A phenylalanine in a loop, flanked by valine and tyrosine along the same stretch of chain and close to a partly charged helix, marked the binding site on this target, a UPF0175 family protein from Bacteroidota. All structures and binding outcomes described here were predicted by computation, and none was measured.

Target sequence: MKKVVIELPEDYNISESEAVIAMAAQLFEMGKLSLGQAAQLAGYEKRDFIEILSSYGVSVFNYLAEDVDNDLKSADLNNI

Starting minibinder, 66 residues: SSARELAEALDRALLRWLRGEIDDVADYRRGFRPLFDDFVRALGHSPAEMQPTFERLFAEFAAPRN

Predicted starting complex, target first:
């Protein structure tokens, strides 16, 4: 089990939940987490998390297309 | 590129389904399938090769709505 501890100053306008969601969304977009892993980390069902990703401008499919555009010959569709 | 445009179209189709803008799962599948096949081709794979992946992803995304 890996553990990350972050202390947020009280005057930051960021809830604990928002911080975890933002981290999960970014790790998914980077290809570090699968959709299911990111949703679980954020505390959401996969389908609800897709709506959250949309609000962050993160597409379930779009990062795979960027890999193709960068002349990577294969894309990992299983990362969804 | 066409792969990026297809990814955006797939994203829009999925969101419309999740938001309840498509009433019938069969209609959703009929609209989603051609976009997925074209996306797979744009990535250099054959739709036939990716048929099990389609079935898994579609079942996963379709099931909890109804």
């Amino acid at each position: 089990m890996k553990k990350v501890v972050i202390e947020l100053p009280e005057d930051y306008n960021i809830s604990e939940s928002e911080a975890v969601i933002a981290m999960a969304a970014q790790l998914f977009e980077m290809g570090k987490l699968s959709l299911g892993q990111a949703a679980q980390l954020a505390g959401y069902e996969k389908r609800d998390f897709i709506e959250i990703l949309s609000s962050y401008g993160v597409s379930v499919f779009n990062y795979l297309a960027e890999d193709v555009d960068n002349d990577l010959k294969s894309a990992d569709l299983n990362n969804i | 590129s066409s792969a990026r445009e297809l990814a955006e179209a797939l994203d829009r189709a999925l969101l419309r389904w999740l938001r309840g803008e498509i009433d019938d799962v069969a209609d959703y599948r009929r609209g989603f399938r051609p976009l997925f096949d074209d996306f797979v081709r744009a990535l250099g794979h054959s739709p036939a090769e990716m048929q099990p992946t389609f079935e898994r992803l579609f079942a996963e995304f379709a099931a909890p709505r109804n």

The binder had three helices. Helix 1 lay against target Arg47, Ile50, Glu51 and Ser54 and reached the loop carrying target Phe61. Helix 2 met that loop and residues beyond it, while helix 3 spanned target Lys46, Leu77 and Ile80. Both chains had a Phe61, and mutations always refer to the binder.

The first variant was Leu43→Pro/Phe61→Asp. Leu43, in helix 2, had rested on target Val68, Ala75 and Leu77, and binder Phe61, in helix 3, on target Leu35, Ile50 and Ile80. The modelled interface deteriorated sharply, and the binder could no longer be placed reliably. A proline within a helix and a charge facing hydrophobic side chains were both plausible causes.

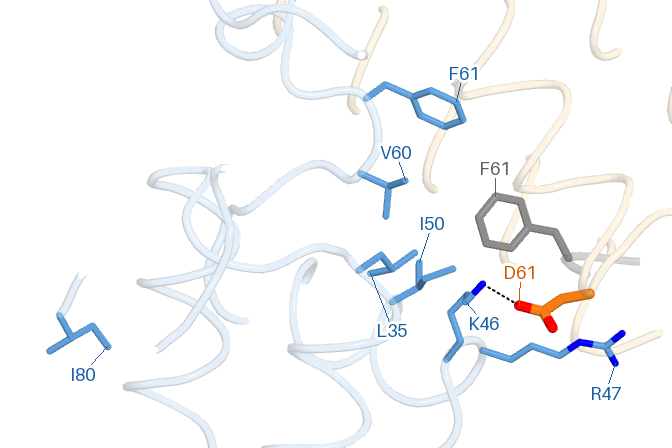
Phe61→Asp near target Leu35, Ile50 and Ile80, with the old side chain gray, the new one orange and target residues blue. Each close-up shows one of several predicted models, with close polar atoms joined by dashes; the description keeps to bonds found in a majority of the models.

Leu57→Lys replaced a helix 3 residue that touched target Ile80. The computed result was essentially unchanged, and the starting design remained the running best. In a shifted pose, the lysine formed a salt bridge with target Asp67. Helix 1 gained contacts with target Val60 and Phe61, perhaps offsetting those that helix 3 lost with target Leu77 and Asn78.

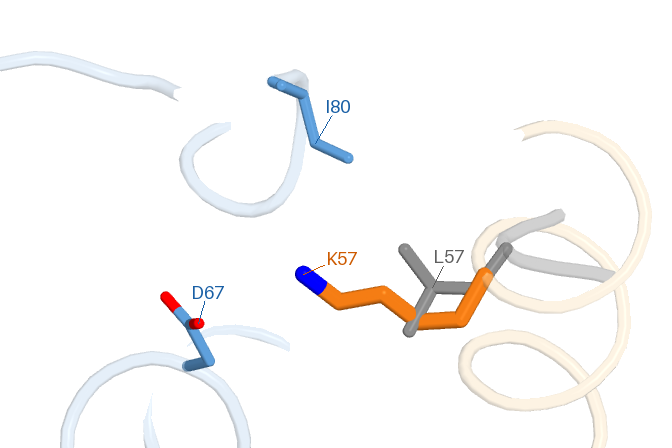
Leu57→Lys with target Asp67 and Ile80, the old binder superimposed on the new pose.

Glu8→Arg reversed the charge of a helix 1 residue that only grazed target Asn62. The modelled interface improved, and the mutation was carried forward. Arg8 found no consistent partner, but binder Asp11 gained a hydrogen bond to the target Val60 backbone, binder Phe61 reached the same valine, and the backbone of binder Pro64 bonded to target Arg47. The benefit may therefore have been indirect.

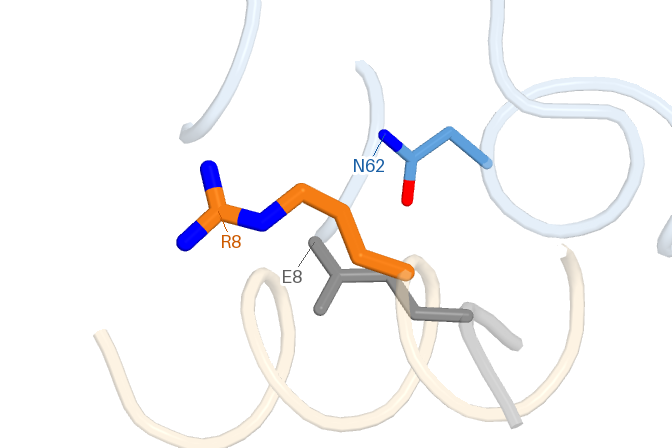
Glu8→Arg beside target Asn62.

His45→Tyr/Phe61→Tyr altered a loop histidine with no stable target contact and the ring lying against target Leu35, Ile50, Val60 and Phe61. The pair was computed to be unfavorable. Tyr61 kept those neighbors, while Tyr45 met target Val68 and Leu72 and hydrogen-bonded to target Asp69. The contacts did not explain the decline, though burying the Tyr61 hydroxyl may have carried a cost.

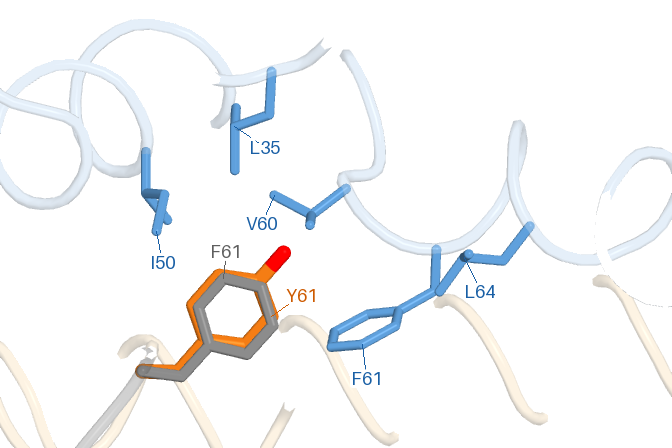
Phe61→Tyr among target Leu35, Ile50, Val60 and Phe61.

Leu14→Phe/Leu18→Asp changed two helix 1 leucines that shared target Ile50. Leu14 also touched target Val60 and Phe61, and Leu18 target Arg47. The modelled interface deteriorated. The binder shifted, with Asp18 forming a salt bridge to target Arg47 and Phe14 lying on target Arg47 and Ile50, away from the loop. The new charge pair apparently did not make up for the lost hydrophobic packing.

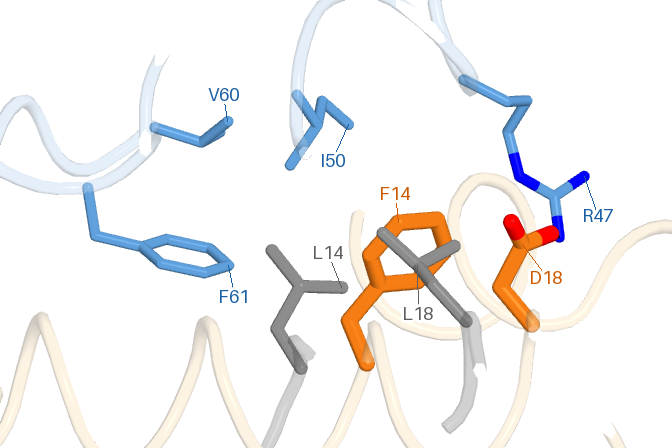
Leu14→Phe/Leu18→Asp with target Arg47, Ile50, Val60 and Phe61.

Next came Asp11→His/Pro64→Leu. Asp11 had hydrogen-bonded to target Ser59 and the Val60 backbone, and Pro64, through its own backbone, to target Arg47. The modelled interface improved greatly, making this the running best. His11 fitted against target Ile50, Ser59 and Val60 and bonded to the backbones of the isoleucine and valine. Binder Leu64 lay along target Lys46, which lost its salt bridge to binder Glu60. Leucine may have steadied the end of helix 3 while covering the lysine's hydrocarbon stem, but the two mutations' contributions were not separated.

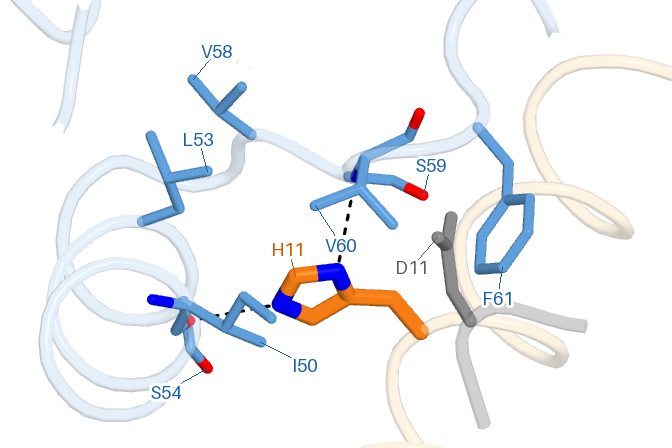
Asp11→His with target Ile50, Ser59 and Val60.

In His45→Tyr/Leu57→Gln, the outgoing histidine now touched target Leu72, and the leucine target Leu77 and Ile80. The prediction hardly moved, and neither mutation was kept. Tyr45 met target Val68, while Gln57 had no lasting contact, suggesting that the packing at position 57 was dispensable or was compensated by the tyrosine.

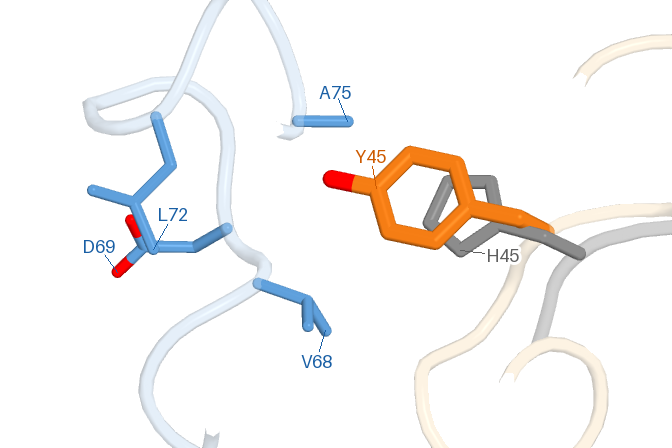
His45→Tyr near target Val68 and Leu72.

Leu43→Glu/Arg56→Lys replaced a leucine resting on target Tyr63 and an arginine hydrogen-bonded to target Asn78. It was computed to be neutral, so the running best stood. Glu43 lay against target Ala65 and Val68, and Lys56 made no regular contact. Neither original interaction seemed essential.

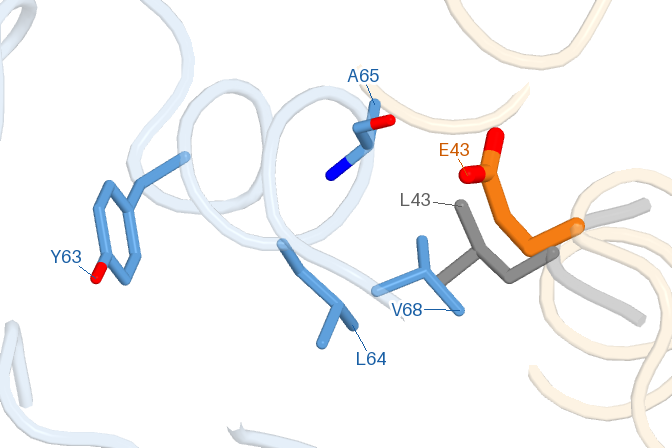
Leu43→Glu with target Tyr63, Ala65 and Val68.

Phe32→Arg/Phe39→Leu exchanged two helix 2 rings, both in contact with target Phe61. The modelled interface deteriorated. Arg32 did not engage the target, Leu39 only brushed target Phe61 and Leu64, and the pose moved. The target's ring probably needed more hydrophobic cover than these replacements offered.

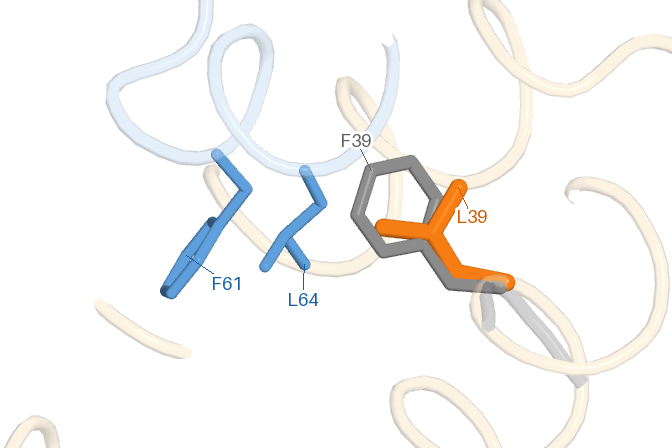
Phe39→Leu with target Phe61 and Leu64, the old binder overlaid on the new pose.

Leu10→Trp/Phe39→Leu enlarged one neighbor of target Phe61 and shrank another. This combination was computed to be strongly unfavorable. Trp10 touched target Phe61 and Leu64, but Leu39 moved to target Leu64 and Ala65, and binder Phe32 lost the target ring as the pose changed. Extra bulk on helix 1 apparently could not stand in for bulk removed from helix 2.

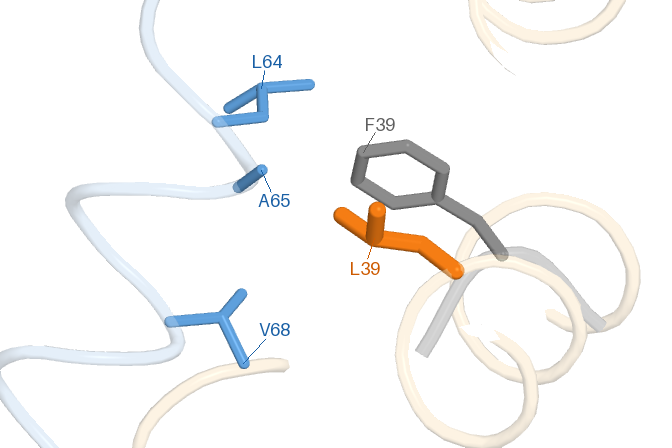
Phe39→Leu with target Leu64, Ala65 and Val68, the old binder aligned to the new pose.

Phe61→Leu/Leu64→Arg changed helix 3, where the phenylalanine contacted target Val60, Phe61 and Ile80 and the leucine target Lys46. A large deterioration of the modelled interface followed. Leu61 touched only target Phe61 and Leu77. Arg64 bonded to the target Ile80 backbone but sat close to target Lys46. Poorer hydrophobic filling and repulsion between positive charges could each have contributed.

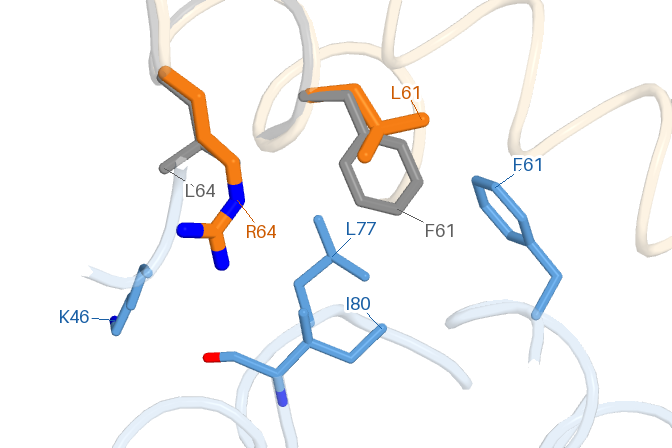
Phe61→Leu/Leu64→Arg with target Lys46, Phe61, Leu77 and Ile80, the old binder superimposed on the new pose.

Arg19→Glu/Phe61→Trp involved the same binder ring, along with the helix 1 arginine that formed a salt bridge to target Glu51. The variant was computed to be highly unfavorable. Glu19 now faced that glutamate with a like charge, a probable penalty. Trp61 retained the old contacts and added target Leu35, but its size may have disturbed its neighbors, since binder Phe39 lost target Phe61 and binder Leu64 lost target Lys46.

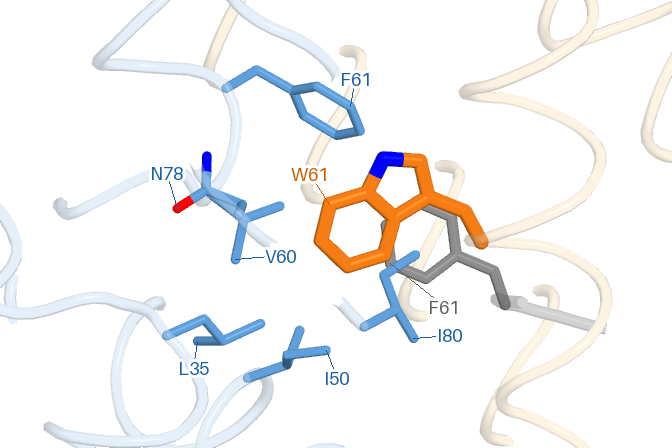
Phe61→Trp among target Leu35, Val60, Phe61 and Ile80.

In Leu18→Ala/Arg65→Asn, the leucine had covered target Arg47 and Ile50, with a hydrogen bond from its backbone to the former. Binder Arg65 had only skimmed target Arg47. The modelled interface deteriorated severely. Ala18 scarcely reached target Arg47, and Asn65 had no settled partner. Loss of the leucine's packing was the likelier cause, although it was not tested alone.

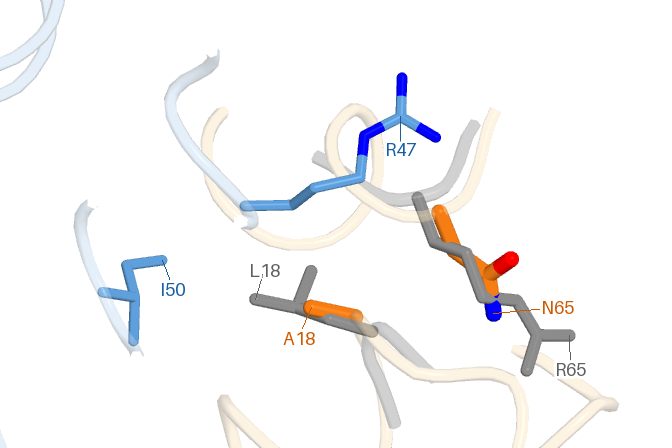
Leu18→Ala/Arg65→Asn with target Arg47 and Ile50.

Leu43→Ile/His45→Tyr replaced residues touching target Tyr63 and Leu72, respectively. The computed effect was unfavorable. Ile43 met target Leu64 and Val68, while Tyr45 lay on target Leu72 and Lys73 and bonded to the former's backbone. These contacts gave no clear reason, though β-branched isoleucine generally suits a helix less well than leucine.

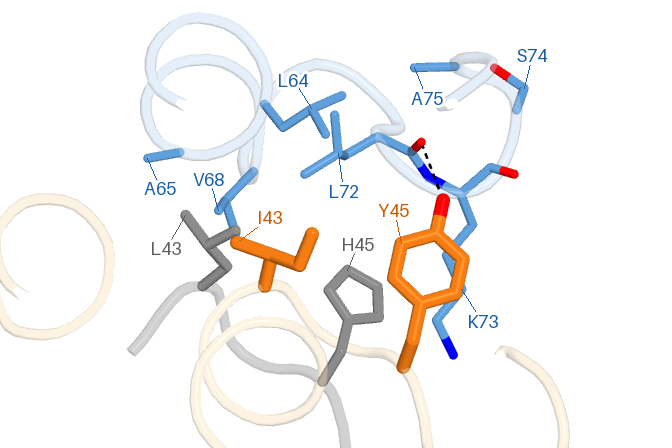
Leu43→Ile/His45→Tyr with target Leu64, Val68, Leu72 and Lys73.

Leu18→Ile/Phe39→Arg altered the leucine over target Arg47 and Ile50 and a ring beside target Phe61. The modelled interface deteriorated. In a shifted pose, Ile18 kept both neighbors but lost the backbone hydrogen bond, and Arg39 bonded to the backbones of target Phe61 and Tyr63. Helix 3 lost contacts with target Leu77 and Ile80. Polar bonds may have been a poor exchange for aromatic packing.

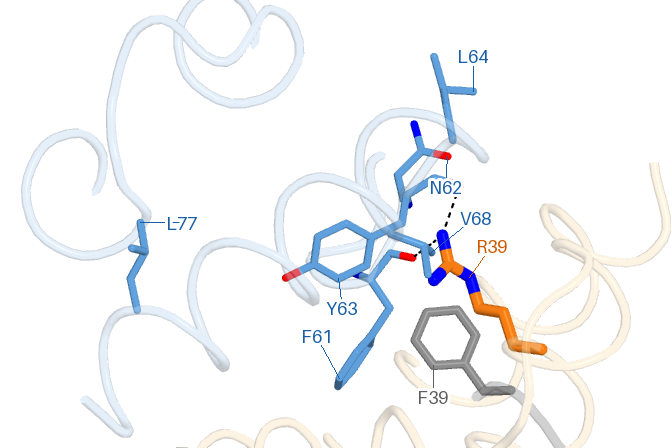
Phe39→Arg near target Phe61 and Tyr63.

His11→Asp/Gln51→Glu restored aspartate where histidine had contacted target Ile50, Ser59 and Val60, and changed a helix 3 glutamine with no regular target partner. The modelled interface improved, and this became the running best. Asp11 again bonded to target Ser59 and the Val60 backbone, binder Leu14 gained target Val60, and binder Glu51 remained unengaged. The contacts left the cause unclear, but the result suggested that the earlier large gain owed more to Pro64→Leu than to the histidine.

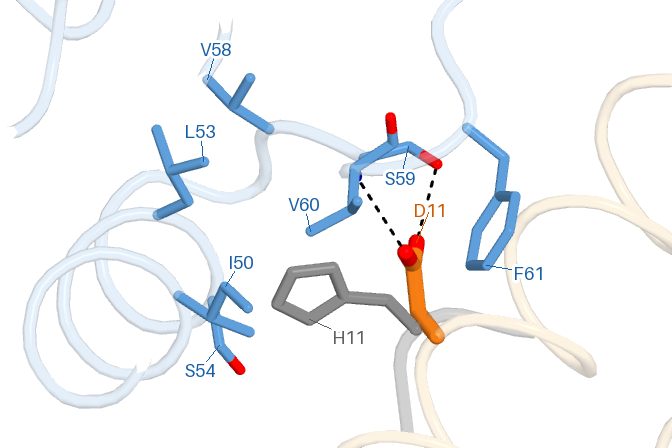
His11→Asp with target Ile50, Ser59 and Val60.

Leu10→Phe put a ring in place of the helix 1 leucine touching target Phe61. It was computed to be very unfavorable. Phe10 reached target Val60, Phe61 and Leu64, but the binder moved, separating its Phe32 from target Phe61 and its Leu14 from target Val60. Like tryptophan before it, the larger side chain probably crowded the cluster.

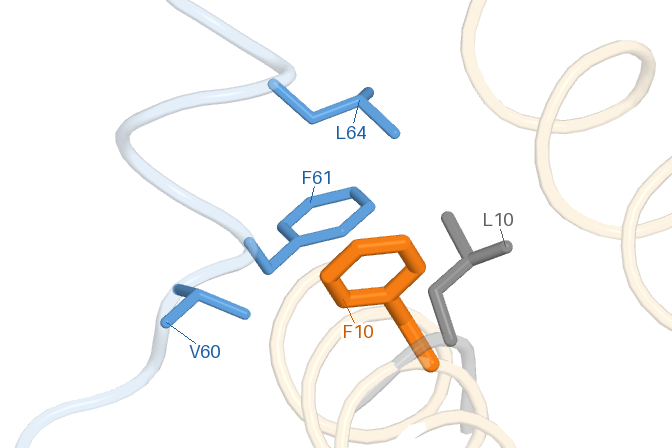
Leu10→Phe with target Val60, Phe61 and Leu64, the old binder overlaid on the new pose.

Leu14→Phe, this time alone, replaced the leucine bridging target Ile50 and Val60. The modelled interface deteriorated markedly. Phe14 held only the isoleucine, and binder Leu18 lost its backbone bond to target Arg47. Both variants carrying Phe14 lost its contact with target Val60, which suggested that a flat ring fitted poorly between the target's helix and loop.

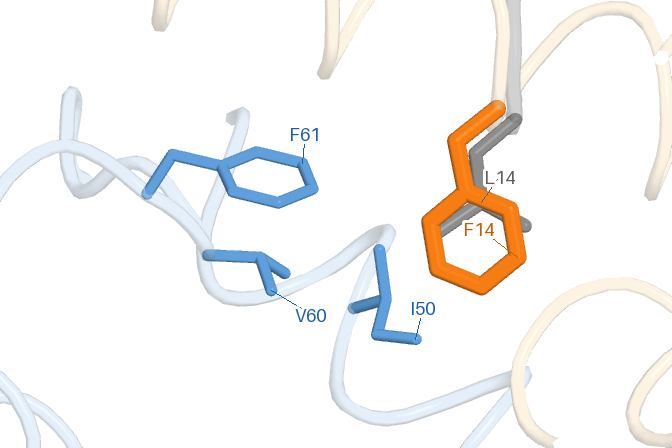
Leu14→Phe with target Ile50, Val60 and Phe61.

The best design overall came from the His11→Asp/Gln51→Glu variant and differed from the start by Glu8→Arg/Gln51→Glu/Pro64→Leu. Its interface was predicted with confidence and was computed to be far more favorable than the original. In this model, binder Arg8 also hydrogen-bonded to the backbone of target Gly57.

Final sequence: SSARELARALDRALLRWLRGEIDDVADYRRGFRPLFDDFVRALGHSPAEMEPTFERLFAEFAALRN

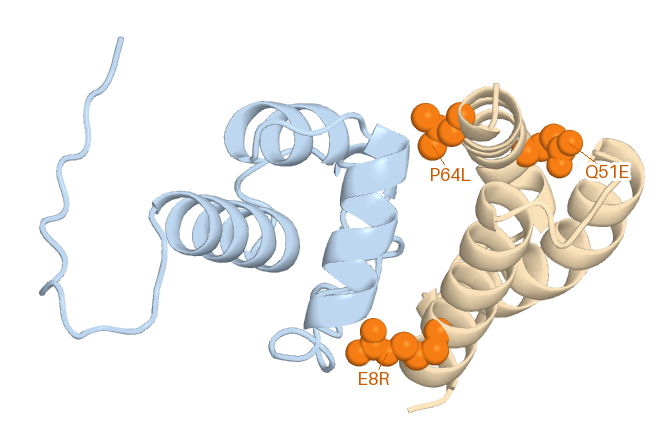
The final complex, with the target pale blue, the binder pale orange and side chains that differ from the start as orange spheres.

The predictions favored a closely fitted hydrophobic cluster around target Phe61, formed by binder Leu10, Phe32, Phe39 and Phe61. Beside it, they favored leucine at binder position 14 between target Ile50 and Val60, at 18 over target Arg47 and Ile50, and probably at 64 against target Lys46. Polar support came from binder Asp11 bonding to target Ser59 and the Val60 backbone, binder Arg19 pairing with target Glu51, and arginine in place of glutamate at binder position 8. Binder positions 43, 56 and 57 accepted some polar substitutions with little computed change.

The clearest things to avoid were aromatic residues at binder positions 10 and 14. Paired mutations also argued against replacing binder Leu18, Phe39 or Phe61, putting proline within helix 2, or setting like charges beside target Lys46 and Glu51. Added contacts did not reliably help, and the predictions mostly favored side chains whose size and shape preserved the packing around the target's loop.